# Side-chain edits in an antibody Fv against FabZ

The target is FabZ, the 3-hydroxyacyl-[acyl-carrier-protein] dehydratase of *Caldanaerobacter subterraneus* subsp. *tengcongensis*. The site consists mostly of strands, with a short loop and part of a helix, and mixes hydrophobic with charged side chains.

Target sequence: MENKDIRKILPHRYPFLLVDRIIELEEGKRAVGIKNVTSNEPFFQGHFPDNPIMPGVLIVEALAQVAGIAVMNVEEFKGKLGLFAGIDKCRFKKVVRPGDQLILEVSIDSIRMGLVKAKGVAKVGEEIAATAELMFVMAEE

Starting Fv: VH: QVQLVQSGAEVKKPGASVKVSCKAFGYTSIDSYIHWVRQAPGQGLEWVGWIYPKDGEINYAQKFQGRVTMTRDTSISTAYMELSRLRSDDTAVYYCARQHRPNITSIIWGQGTMVTVSS VL: DIQMTQSPSSVSASVGDRVTIACRASESIMSIYNWYQQRPGKAPQLLIYAATFLKSGVPSRFSGSGSGTDFTLTINSLQPEDFATYYCQQLNDLSVTFGGGTKLEIK

In silico complex, binder last:
């Protein structure tokens, strides 16, 4: 699934659309995405001018976008708005820098009563860069 | 347009059981949760549990475990709540409420069913 | 086994007043928090979901705030139709818990 196809599923656009490609997708269950972290990222202007480091919160946001693709590809959720309700057990284990490629692995634990719970793991190569548990609220507004 | 119509008021003696029905009209969705919520006279709201009619998955509030059974008949778009071993403090209005699975704000309430438990 | 403590249990106020209702969860778990309005003889109606979002059609004089375990509902410039009972609600993916309610009465 290429970036142009992702734009048909997610409302996010530059500079907030972080997912470049989806390489694995099981609707409502699992997705794996890719983000290439480049020197041209707008957040490196401020984070940090002399020491470019991808903000950890944006790694979590990228995992959330992959989760959104997994859920919103299901017909009953198509066109719904997903809002962050919570982030739990979030750990950052490796600093992510220009030149790194993030592999964004997301599994959907449950979808009940308009709530989505998911687990995310972001990797650079074989190393875990971040892990988190995510909850979203699905609403029409 | 979806409406939930509940069965009529019931008067029961202590130790009996009651079964309240909740029928959906206008639109039937098995992808919706049916909650049961009760309210004793002059008291607050108390969640009893939910059923997911698509697969029959249930979850009951701990207070009602062992006394409540929630079922459904999808062929007639109807959900049921049965409460056994009734006590006088089970006297309440019992509401069903439908929540559409993919939208937390899509909730519709039935009119309520008064259940009175008295000797 | 989350408990929701809501205060005050009742409040007496006049049209045009500002009213604030508080709710506290007994522990912090990954959940959302909603507010319901119930008029006498009617079923409850959702006002605010996920602590701060107004349901479509709810007047902007209603607002929600808070995080963690402490949440508030604020009604700015009370109107006659706002005299009702208000409930906070915790929702997770398995269960629901309501607060004890706050009855808002005309002074």
């Amino acid at each position: 699934m290429e970036n142009k196809d992702i734009r048909k599923i997610l409302p996010h656009r530059y500079p907030f659309l972080l997912v470049d490609r989806i390489i694995e997708l099981e609707e409502g269950k699992r997705a794996v995405g890719i983000k290439n972290v480049t020197s041209n990222e707008p957040f490196f202007q401020g984070h940090f001018p002399d020491n470019p480091i991808m903000p950890g919160v944006l790694i979590v946001e990228a995992l959330a976008q992959v989760a959104g693709i997994a859920v919103m590809n299901v017909e009953e959720f198509k066109g719904k708005l997903g809002l962050f309700a919570g982030i739990d057990k979030c750990r950052f284990k490796k600093v992510v820098r220009p030149g790194d490629q993030l592999i964004l692995e997301v599994s959907i634990d449950s979808i009940r009563m308009g709530l989505v719970k998911a687990k995310g793991v972001a990797k650079v190569g074989e190393e875990i860069a971040a892990t988190a548990e995510l909850m979203f609220v699905m609403a029409e507004e | 347009q979806v409406q939930l119509v509940q069965s009529g008021a019931e008067v029961k003696k202590p130790g009996a059981s009651v079964k309240v029905s909740c029928k959906a009209f206008g639109y039937t969705s098995i992808d919706s949760y049916i909650h049961w919520v009760r309210q004793a006279p002059g008291q607050g709201l108390e969640w009893v549990g939910w059923i997911y009619p698509k697969d029959g998955e249930i979850n009951y509030a701990q207070k009602f475990q062992g006394r409540v059974t929630m079922t459904r008949d999808t062929s007639i778009s109807t959900a049921y709540m049965e409460l056994s071993r009734l006590r006088s403090d089970d006297t309440a209005v019992y509401y069903c409420a439908r929540q559409h699975r993919p939208n937390i704000t899509s909730i519709i309430w039935g009119q309520g069913t008064m259940v009175t438990v008295s000797s | 086994d989350i408990q929701m403590t809501q205060s005050p249990s009742s409040v007496s106020a006049s049209v045009g007043d500002r009213v604030t209702i508080a709710c506290r969860a007994s522990e912090s778990i990954m959940s959302i928090y909603n507010w319901y309005q119930q008029r006498p003889g009617k079923a409850p109606q959702l006002l605010i979901y996920a602590a701060t979002f107004l349901k479509s059609g709810v007047p902007s004089r209603f607002s929600g705030s808070g995080s963690g375990t402490d949440f508030t509902l604020t009604i700015n410039s009370l109107q006659p139709e706002d005299f009702a009972t208000y409930y906070c609600q915790q929702l997770n993916d398995l269960s629901v818990t309501f607060g004890g309610g706050t009855k808002l009465e005309i002074k």

All structures and binding outcomes described here come from computation, not measurement. Numbering is sequential along each chain. Antibody residues are labelled heavy or light, and unlabelled residues belong to FabZ. Each step modifies the parent sequence, the best design so far.

## Heavy W50V + light M30K + light L54Y

Heavy Trp50 rests against Arg112 and Met113, light Met30 lies on Ile87, Asp88, Glu133 and Met135, and light Leu54 has no lasting target contact. With all three replaced, computed binding goes down, and the edits are dropped.

Light Lys30 forms a salt bridge with Glu133 and light Tyr54 stays clear of FabZ, while heavy Val50 reaches only Met113. Losing the aromatic surface against Arg112 may be costly, but the edits' effects cannot be separated.

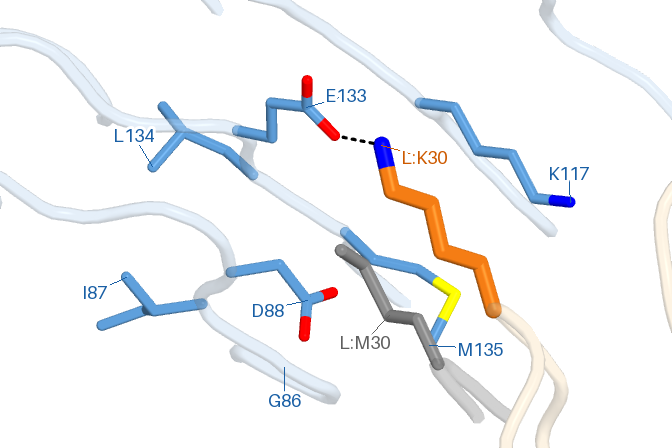
Light M30K near Asp88, Lys117, Glu133 and Met135, with the old side chain gray, the new one orange and target residues blue. Each close-up shows one of several predicted models, with close polar atoms joined by dashes; the discussion ignores those that don't recur across predictions.

## Heavy H100L

Heavy His100, in CDR-H3, makes no consistent contact with FabZ. Leucine probably underperforms in silico, so the parent sequence stands.

The new side chain grazes Gly114, and heavy Ile104 trades Val137 for Ala139. Any penalty may arise indirectly, through a shift of the loop.

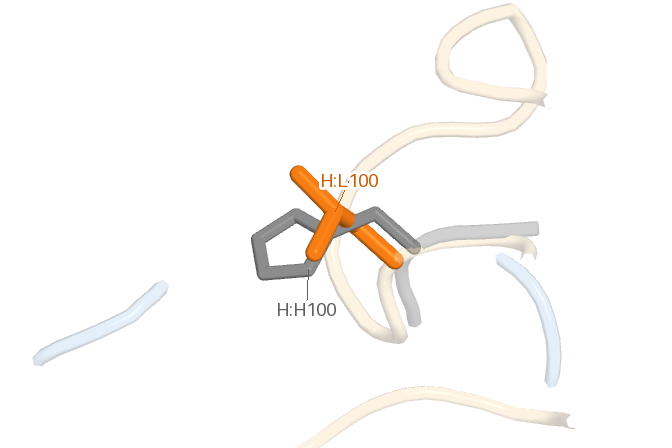
Heavy H100L, with no target residue near enough to draw.

## Heavy N103D

Heavy Asn103, in CDR-H3, contacts Ala139 and hydrogen-bonds to the side chain and backbone of Glu140. With aspartate, predicted affinity increases slightly, and the edit is carried forward.

The carboxylate gains a salt bridge with Lys80 but sits near the acidic Glu140. Repulsion may offset part of the attraction.

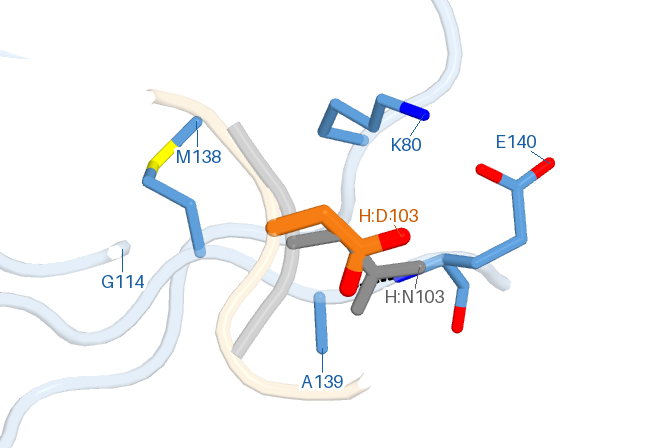
Heavy N103D with Lys80, Ala139 and Glu140.

## Heavy R101S

Heavy Arg101, in CDR-H3, forms a salt bridge with Glu76, contacts Ile111 and shares a backbone hydrogen bond with Gly114. Serine leaves computed binding about the same and is not adopted.

Only the Gly114 bond survives at this position, suggesting that the main chain matters more than the charge.

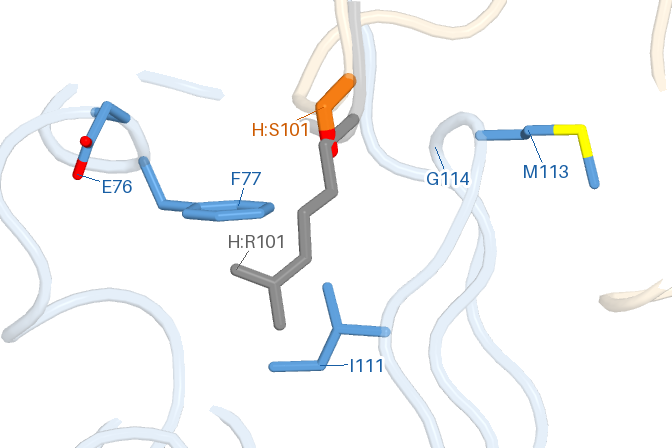
Heavy R101S with Glu76, Ile111 and Gly114.

## Heavy R101N

The same arginine, spanning Glu76, Ile111 and Gly114, now becomes asparagine. This edit is predicted to be harmless but no help, so arginine stays.

Asparagine keeps the Gly114 bond and hydrogen-bonds to the backbone of Ile111 and Met113, perhaps compensating for the missing salt bridge.

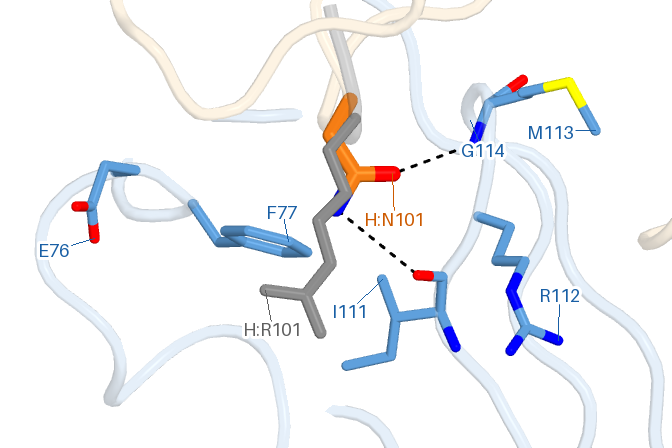
Heavy R101N with Ile111, Met113 and Gly114.

## Heavy H100V

In the current parent sequence, heavy His100 only brushes Met113 and Gly114. The valine variant is predicted to bind more weakly and is set aside.

Valine meets Phe77, but heavy Arg101 loses its bonds to Glu76, Ile111 and Gly114. A β-branched residue restricts backbone geometry and may pull its neighbour out of position.

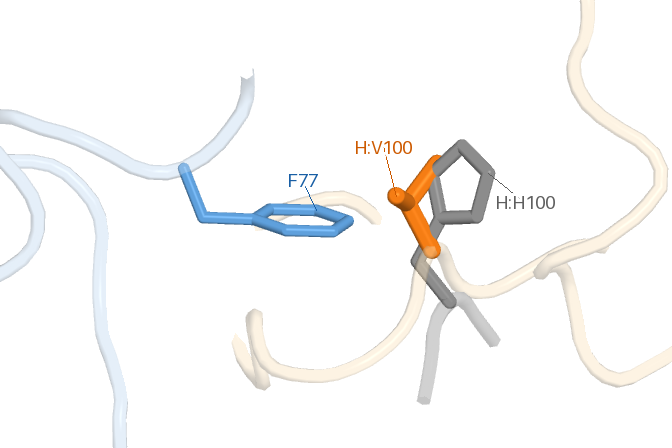
Heavy H100V beside Phe77.

## Light A50D

Light Ala50, in CDR-L2, is just within reach of Val137. Predicted affinity is essentially unchanged with aspartate, and alanine is retained.

Aspartate lies more fully against Val137, while heavy Asp103 loses its hydrogen bond and packing with Glu140. These changes may cancel.

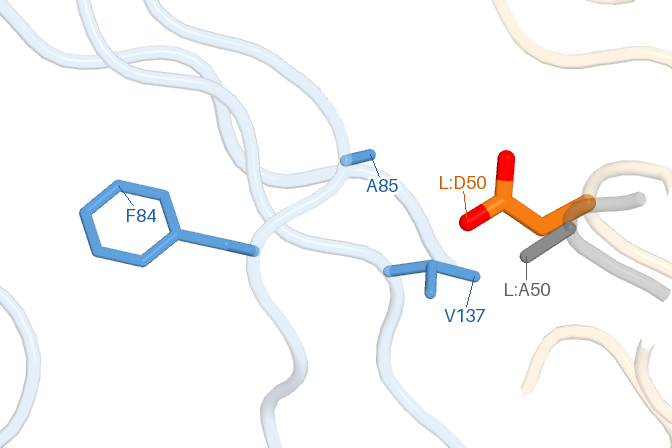
Light A50D with Phe84, Ala85 and Val137.

## Light A50F

This step replaces the same alanine, at the edge of Val137, with phenylalanine. Computed binding goes down sharply, and the edit is discarded.

The complex cannot be modelled reliably, so no contacts explain the result. Since aspartate is tolerated, the ring may simply be too large.

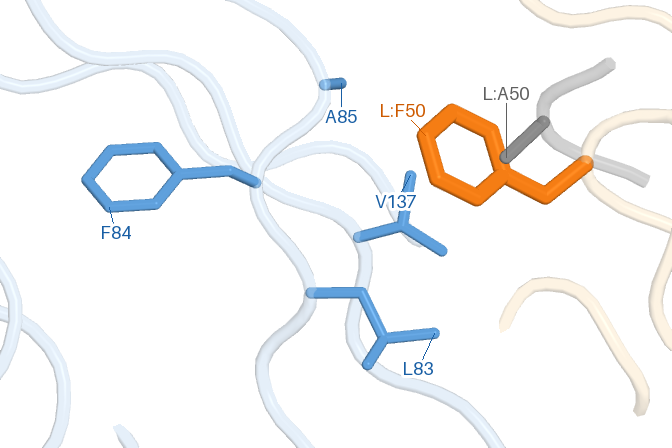
Light A50F with Leu83, Phe84, Ala85 and Val137.

## Heavy D31N + H100L + P102S

Heavy Asp31, in CDR-H1, holds a negative charge near Glu76. Heavy His100 skims Met113 and Gly114, and heavy Pro102 leans on Phe77 and Lys80. The combined variant outperforms the parent sequence in silico by a wide margin and replaces it.

Heavy Asn31 hydrogen-bonds to Glu76, heavy Ser102 contacts Glu76 and Phe77, and heavy Leu100 remains peripheral. Exchanging repulsion for a hydrogen bond is a plausible contribution, as is freeing the backbone from proline. No single edit can be credited, however, and heavy H100L alone is probably unfavorable in the starting design.

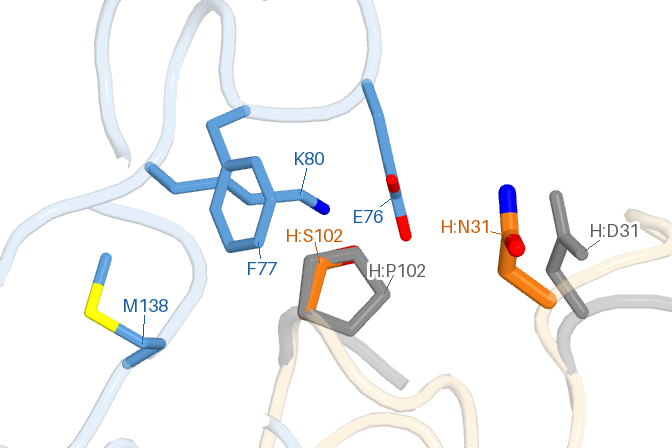
Heavy P102S and D31N with Glu76, Phe77 and Lys80.

## Light D93A

Light Asp93, in CDR-L3, hydrogen-bonds to Ser110 and forms salt bridges with Arg112 and Lys117. Alanine performs about equally in silico and is not kept.

It preserves only packing against Lys117. The polar contacts may do little more than repay the cost of removing water from the charges.

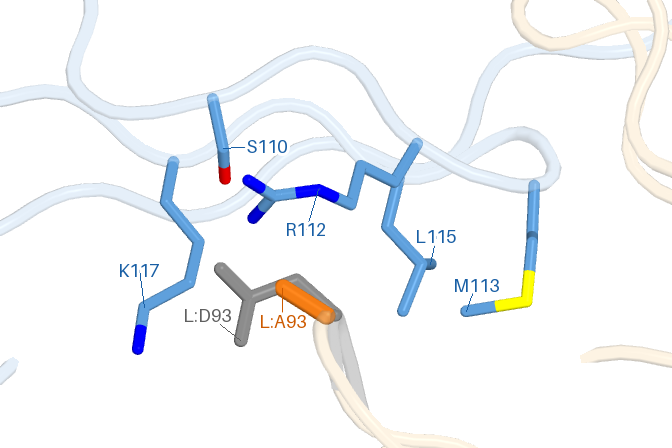
Light D93A with Ser110, Arg112 and Lys117.

## Light I32V

Light Ile32, in CDR-L1, sits against Leu115 and Val137. Shortening it to valine is predicted to be slightly helpful, and the edit joins the parent sequence.

Valine keeps both partners, while light Tyr49 gains contact with Val137. The smaller side chain may let the surfaces settle closer.

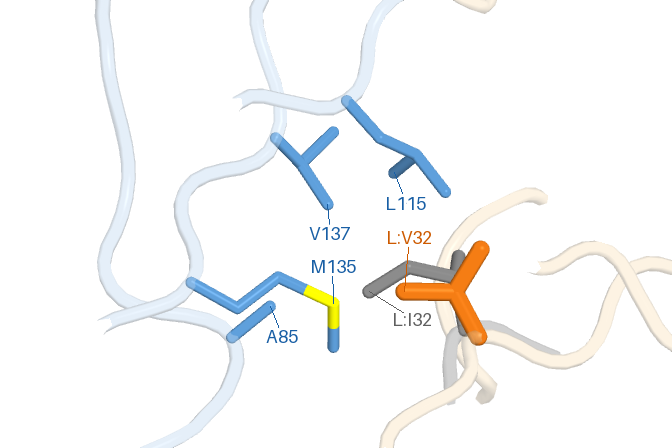
Light I32V with Leu115, Met135 and Val137.

## Heavy R101F

Heavy Arg101 still engages Glu76, Ile111 and the Gly114 backbone. Predicted affinity decreases with phenylalanine, so arginine remains.

The Gly114 bond persists and the ring touches Glu76, Phe77 and Ile111, but heavy Asn31 loses its packing against Glu76. Serine and asparagine also lack the salt bridge, so the likelier problem is nonpolar bulk beside a carboxylate.

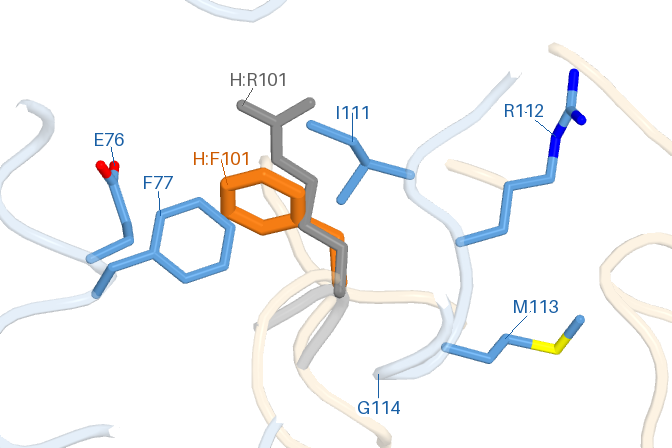
Heavy R101F with Glu76, Phe77 and Ile111.

## Heavy T105I

Heavy Thr105, in CDR-H3, makes glancing contact with Ala139 and Glu140. Isoleucine is predicted to be harmful, though with some doubt, and is not adopted.

It presses against Glu140, a charged residue that may be a poor partner for a hydrocarbon side chain.

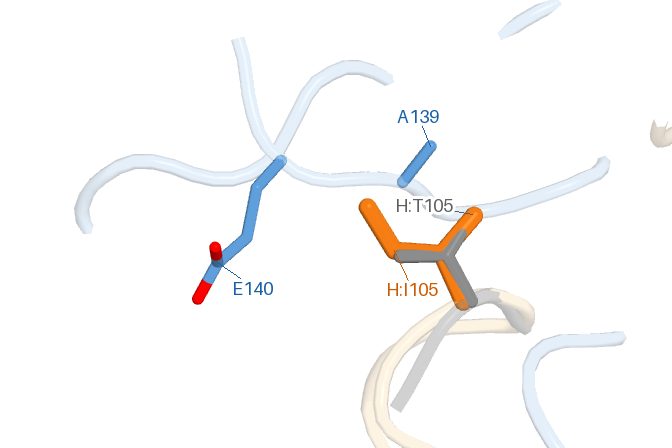
Heavy T105I with Ala139 and Glu140.

## Heavy N31K

Heavy Asn31 rests against Glu76 and hydrogen-bonds to it. With lysine, computed binding holds steady, and the parent sequence is unchanged.

Lysine forms a salt bridge with Glu76, apparently worth no more than the neutral contact it replaces.

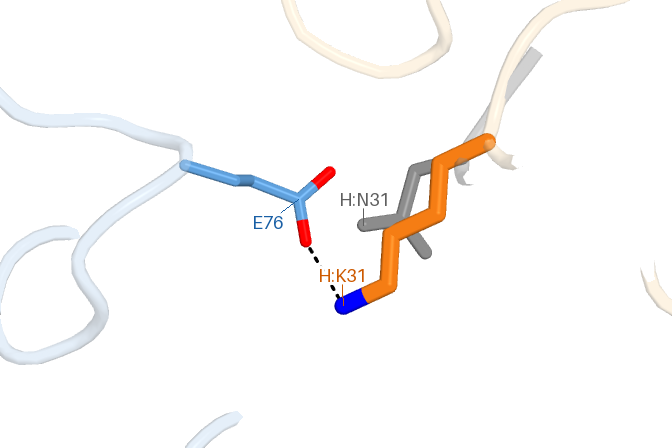
Heavy N31K beside Glu76.

## Heavy D31N + H100L + P102S + N103D + light I32V

The best design overall carries these edits and is predicted to bind far more tightly than the starting Fv, with a confidently modelled interface.

Final sequence: VH: QVQLVQSGAEVKKPGASVKVSCKAFGYTSINSYIHWVRQAPGQGLEWVGWIYPKDGEINYAQKFQGRVTMTRDTSISTAYMELSRLRSDDTAVYYCARQLRSDITSIIWGQGTMVTVSS VL: DIQMTQSPSSVSASVGDRVTIACRASESIMSVYNWYQQRPGKAPQLLIYAATFLKSGVPSRFSGSGSGTDFTLTINSLQPEDFATYYCQQLNDLSVTFGGGTKLEIK

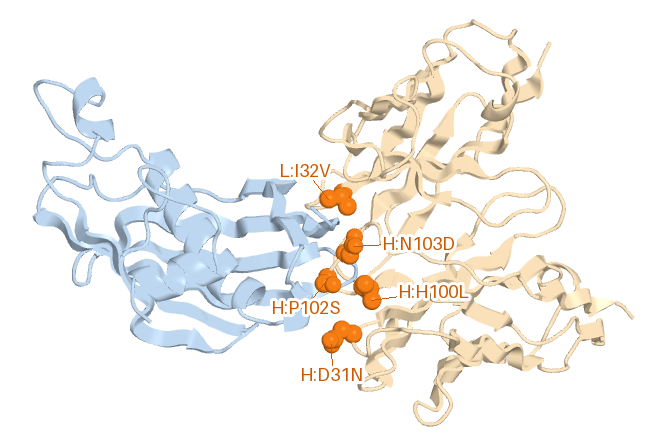
The final complex, with FabZ pale blue, the Fv pale orange and side chains that differ from the start as orange spheres.

## What FabZ wants from a binder

The modelled interface centres on Met113, surrounded by heavy Tyr33, heavy His35, heavy Trp50, heavy Gln99 and light Leu91, while heavy Glu57 pairs with Arg112. Backbone hydrogen bonds join heavy Arg101 to Gly114 and heavy Ile104 to Met138. Nonpolar light-chain side chains cover Leu83, Leu115, Met135 and Val137.

The predictions favor a compact hydrophobic residue at light 32 and an acid facing Lys80 at heavy 103, both modestly. They strongly favor heavy Asn31, heavy Leu100 and heavy Ser102 as a set, with lysine at heavy 31 an equivalent partner for Glu76. The salt bridges at heavy 101 and light 93 appear dispensable. The predictions disfavor aromatic bulk at light 50 and heavy 101, valine at heavy 100 and, less certainly, isoleucine at heavy 105.